# Substitutions in a nanobody against a PqqD family protein

The target is a PqqD family protein from Thermoprotei, possibly one domain of a larger chain. Its modelled binding site combines beta strands, their adjoining loops and nearby helices.

Target sequence: MSGKVATTYERVKELKPSKAGSELGFDGQNYLVALSENDVYALAAGAYYVWSLCNGEKTVEQIVKEITTELSSVSESKEKIEEEELREPVALILEQLARVGLISYK

Starting nanobody (VHH): QVQLQESGGGLVQAGGSLRLSCAASGSDFIAYGYGWYRQAPGKQRELVAVIVGTDTDYADSVKGRFTISRDNAKNTVYLQMDSLRPEDTAVYYCNAFLPGPVKRLYWGQGTQVTVSS

All structures here, and all judgments of whether binding rises, falls or holds, are computed rather than measured. Numbering runs sequentially along each chain and follows no antibody scheme.

The binder's CDR3 lies along a target strand, with P101, K103 and L105 making backbone hydrogen bonds to target A44, A42 and V40, respectively. Framework residues Y37 and L47 meet the target loop around D27.

## Trial 1: R104Q

Binder R104, in CDR3, forms a salt bridge with target D39, hydrogen-bonds to the N38 backbone and rests against Y41. Predicted engagement of the target wanes with R104Q. The variant cannot be placed reliably, but losing the positive charge opposite D39 is a likely cause.

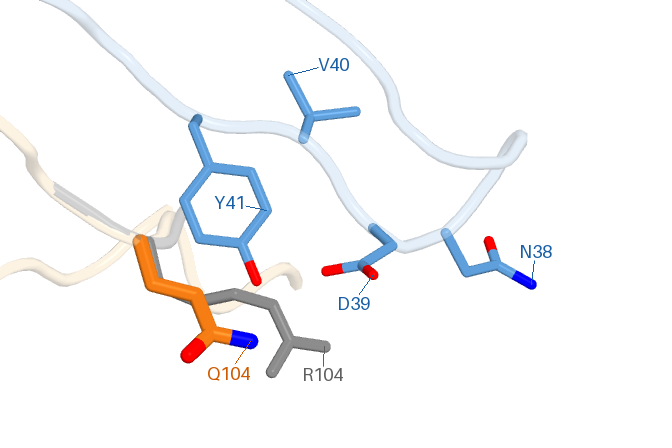
R104Q is shown with the old side chain in gray, the new one in orange, and target N38, D39, V40 and Y41 in blue. The close-ups each come from a single predicted structure, whose polar contacts are dashed; the text goes by what most predictions agree on, which may be fewer bonds.

## Trial 2: V102I and L105Q

In CDR3, V102 touches target L43 and L97, while L105 lies against target V40, Y41 and A42. Should the binder carry both substitutions, its affinity is predicted to fall sharply. No dependable pose emerges. A polar glutamine may suit that largely nonpolar surface poorly, though this trial cannot separate the changes.

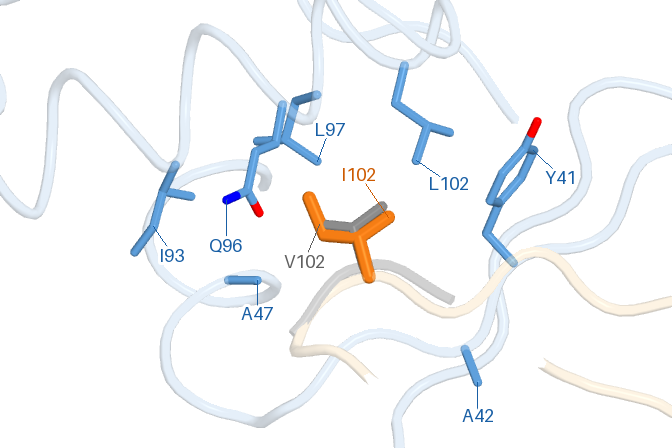
V102I is shown near target Y41, I93, Q96 and L97.

## Trial 3: K103R

Binder K103 pairs with target A42 through its backbone. Upon K103R, the complex is predicted to form more readily, and the substitution is carried forward. Arginine keeps the same charge and backbone bond, so the contacts do not explain the gain.

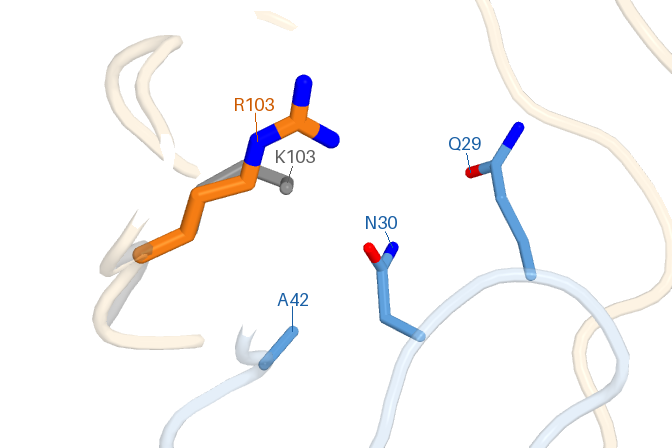
K103R is shown with target Q29, N30 and A42.

## Trial 4: R104V and L105W

In the best design so far, R104 meets target D39 and Y41, and L105 meets target V40 and A42. Bearing R104V and L105W, the binder is predicted to bind far less strongly. Its position on the target becomes uncertain. Valine cannot make the salt bridge, and tryptophan may be too bulky for leucine's place.

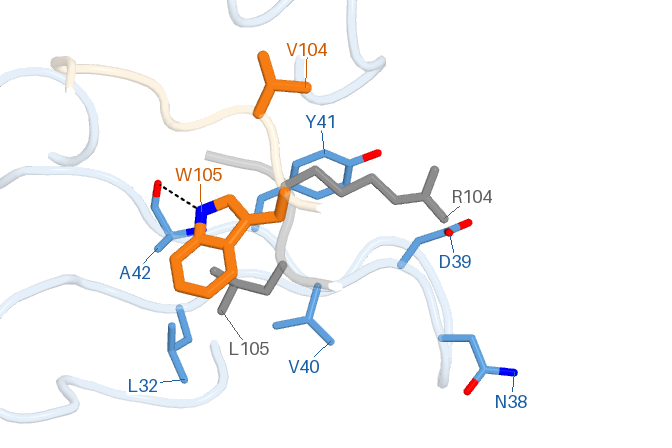
R104V and L105W appear with target L32 and N38 through A42.

## Trial 5: V50P

Binder V50, in CDR2, only grazes target Q29. With V50P, the binder is expected to bind more tightly, so V50P joins K103R in the best design so far. Proline's contact with Q29 is just as faint. Its restricted backbone might favor a useful local shape, but the contacts offer no explanation.

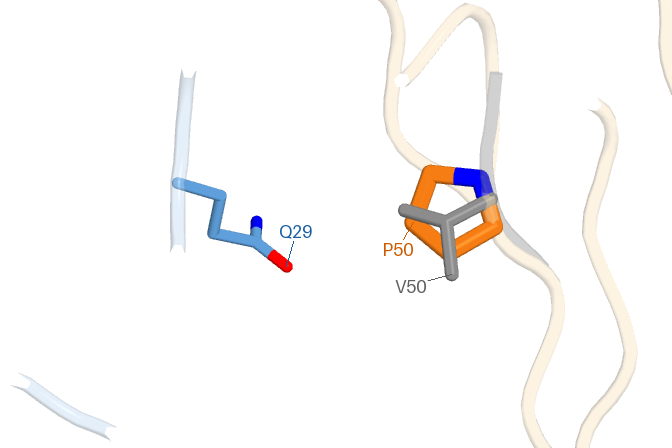
V50P is shown beside target Q29.

## Trial 6: P101M

Binder P101, in CDR3, makes a backbone hydrogen bond to target A44 and now also touches Q96. Computed engagement by the P101M variant is about unchanged, and proline stays. Methionine keeps the backbone bond and trades Q96 for target A44, G46, A47 and I93. The main chain may matter more here than the side chain.

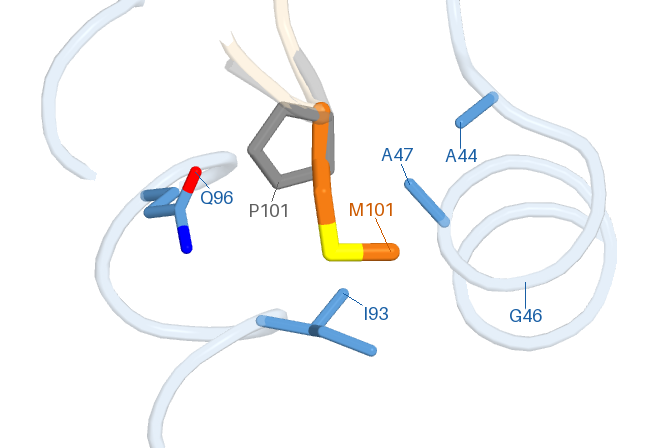
P101M is shown among target A44, G46, A47, I93 and Q96.

## Trial 7: V102I

Binder V102 sits between L43 on the target strand and Q96 and L97 on a target helix. Should the binder carry V102I, its predicted affinity holds roughly steady, so valine is retained. Isoleucine keeps those neighbors and adds target A47. The extra carbon seems tolerated, which points to L105Q as the likelier problem in trial 2.

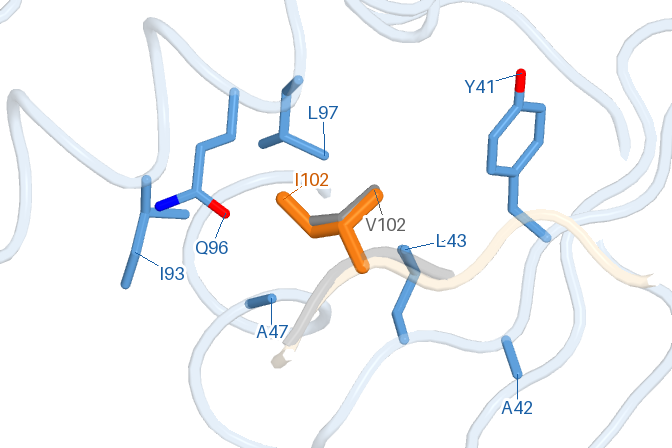
V102I appears with target L43, A47, Q96 and L97.

## Trial 8: R104N

Asparagine replaces binder R104, which reaches target D39, Y41 and the N38 backbone. Upon this substitution, the modelled complex forms far less readily. No reliable arrangement is found. Asparagine is neutral like glutamine but shorter, so it probably lacks both the charge for D39 and the length to lie along Y41.

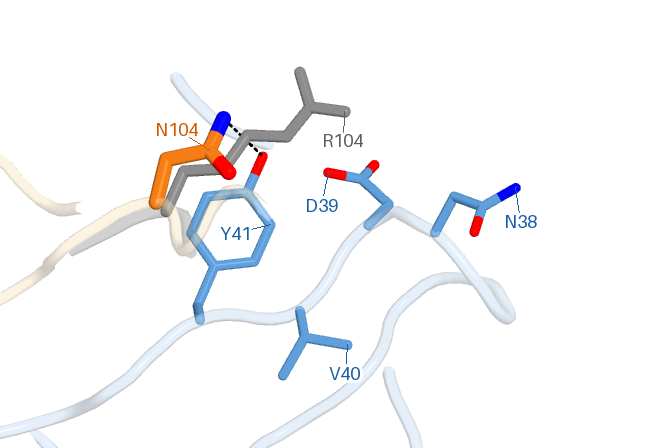
R104N is shown facing target N38 through Y41.

## Trial 9: P50D and V102L

Binder P50 brushes target Q29, and binder V102 nestles against target L43, Q96 and L97. Bearing P50D and V102L, the binder is predicted to bind much less strongly. Aspartate still scarcely reaches Q29, while leucine keeps valine's partners and adds target Y41 and V100. Broader contact does not guarantee a better design. The new charge, the loss of proline or leucine's different branching could each be responsible.

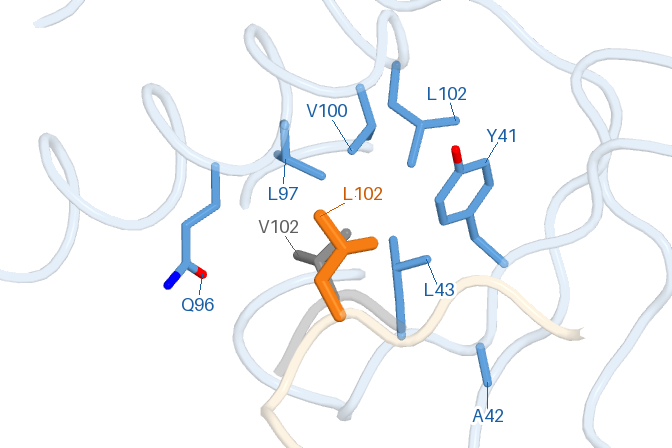
V102L is shown among target Y41, L43, Q96, L97 and V100.

## Trial 10: R103Y and R104V

Binder R103 pairs with the backbone of target A42, and R104 engages target N38, D39 and Y41. With R103Y and R104V, the binder is expected to bind far less tightly. It has no well-defined placement. Removing adjacent positive charges near D39 is a plausible cause, though each substitution's share is unknown.

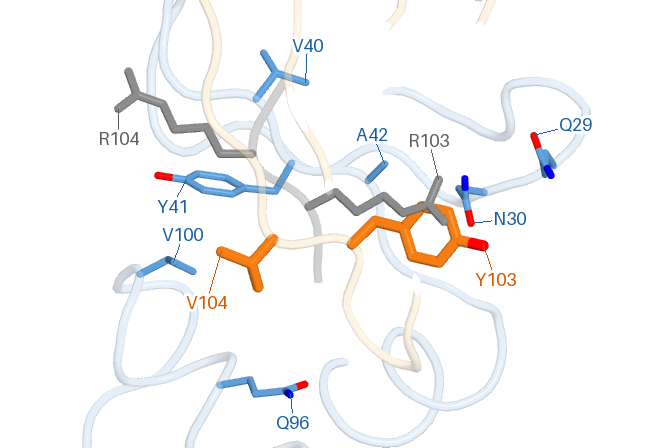
R103Y and R104V appear with target Q29, N30, V40, Y41 and A42.

## Trial 11: R104V

Here valine alone replaces binder R104, the partner of target N38, D39 and Y41. Predicted engagement wanes steeply. Valine still touches Y41, and binder L105 gains contact with that ring, but the salt bridge and the N38 hydrogen bond are gone. Nonpolar contact apparently cannot replace them. R104V could therefore account for the losses in trials 4 and 10, leaving the effects of L105W and R103Y unresolved.

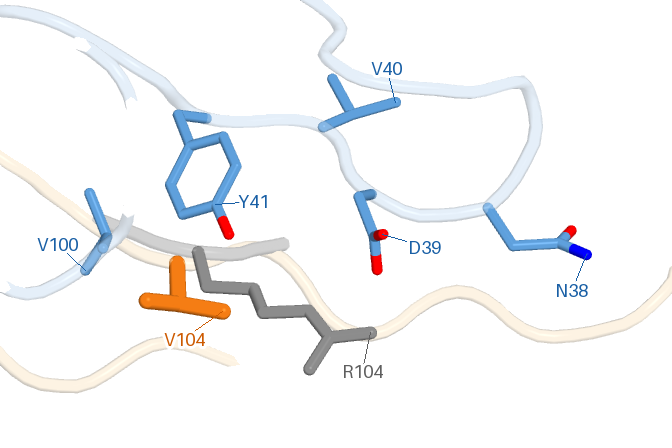
R104V is shown with target N38, D39, Y41 and V100.

## Trial 12: V102M

Binder V102 presents a short, branched side chain to target L43, Q96 and L97. Should the binder carry V102M, its computed affinity falls. Methionine meets the same residues, but binder L105 no longer rests against target V40. The longer side chain may shift how the rest of CDR3 sits on the strand.

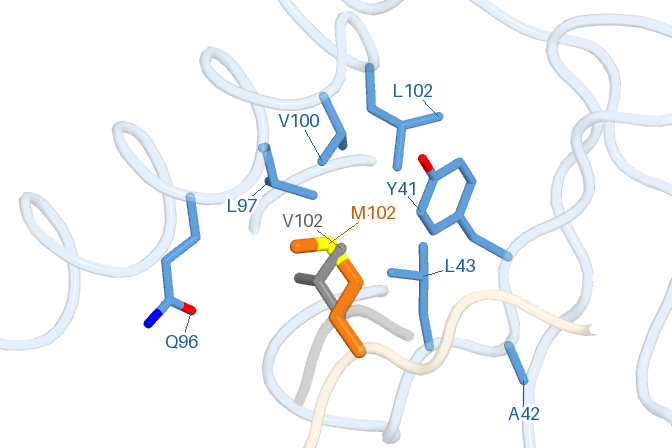
V102M appears among target L43, Q96, L97 and V100.

## Trial 13: R104P

Binder R104 contacts target N38, D39 and Y41 from within the paired stretch of CDR3. Upon R104P, the complex is predicted to form much less readily. The new contacts cannot be read with confidence. Proline removes the charge and may also distort the extended backbone.

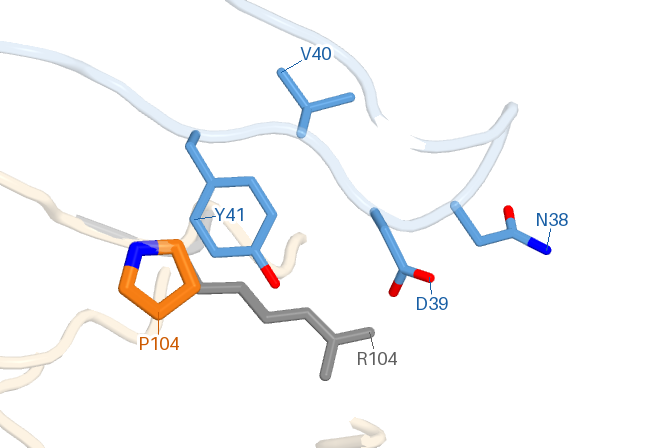
R104P is shown beside target N38 through Y41.

## Trial 14: L105P

Binder L105 hydrogen-bonds to the backbone of target V40 and leans on V40 and A42. Bearing L105P, the binder is predicted to bind far less strongly. No convincing complex results. Proline has no backbone amide hydrogen and less reach than leucine, so both strand pairing and nonpolar contact probably suffer.

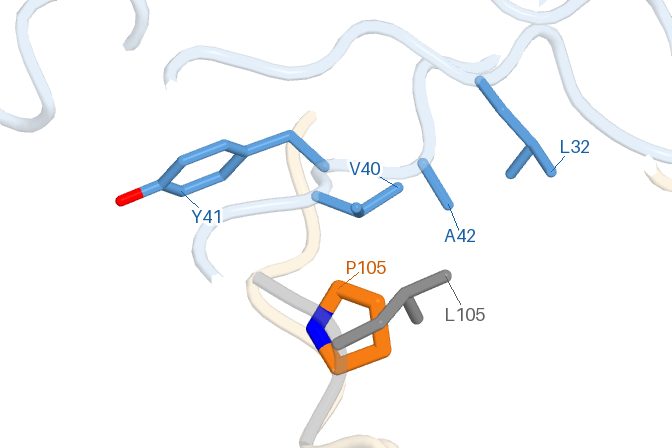
L105P is shown with target L32, V40, Y41 and A42.

## Trial 15: L98I and R104K

Binder L98, in CDR3, has no persistent target contact, whereas R104 meets target N38, D39 and Y41. With L98I and R104K, the binder is expected to bind more tightly, and both are carried forward. I98 likewise lacks a steady partner. K104 keeps the D39 salt bridge and Y41 contact but drops the N38 hydrogen bond, suggesting that this bond is dispensable. The contacts do not explain the gain, and neither substitution can be credited alone.

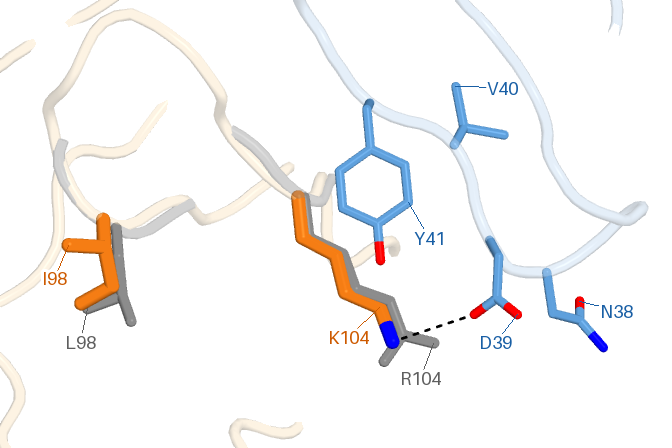
R104K and L98I appear with target N38 through Y41.

## Trial 16: R103Y and L105A

Binder R103 and L105 pair with the backbones of target A42 and V40, and leucine also lies against both residues. Predicted engagement by this double variant drops greatly. Its pose is unresolved. Alanine probably leaves the nonpolar patch poorly covered, although tyrosine may contribute to the loss.

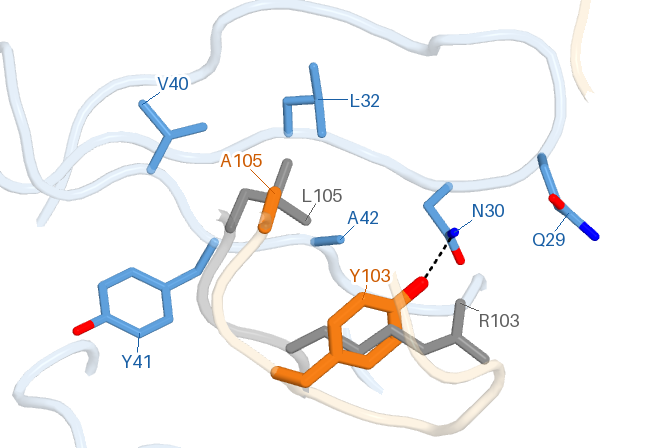
R103Y and L105A are shown with target Q29, N30, L32, V40 and A42.

## The resulting design

The best design overall carries V50P, L98I, K103R and R104K. It is predicted to bind far better than the starting nanobody, with moderate confidence in the modelled interface.

Final sequence: QVQLQESGGGLVQAGGSLRLSCAASGSDFIAYGYGWYRQAPGKQRELVAPIVGTDTDYADSVKGRFTISRDNAKNTVYLQMDSLRPEDTAVYYCNAFIPGPVRKLYWGQGTQVTVSS

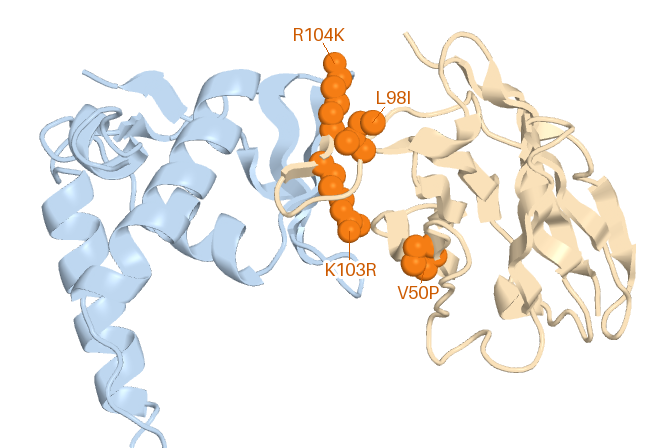
The final complex shows the target in pale blue and the binder in pale orange, with side chains that differ from the start as orange spheres.

## What this target wants from a binder

The predictions favor an extended CDR3 whose positions 101, 103 and 105 pair with the backbones of target A44, A42 and V40. Framework Y37 and L47 also hold target D27, though neither was varied.

The clearest side-chain preference is a long, positively charged residue at binder 104, able to reach target D39 while lying against Y41. Binder 102 favors compact, beta-branched valine or isoleucine against target L43, Q96 and L97. Leucine is favored at binder 105, although only proline was tried there alone. Binder 101 accepts proline or methionine, while arginine at 103 and proline at 50 help for reasons the contacts leave open. I98 is supported only together with K104.

The predictions argue against neutral residues at binder 104, methionine at 102 and proline at 104 or 105. They give no reason to add side-chain contacts for their own sake, especially at the expense of the backbone pairing or the salt bridge to target D39.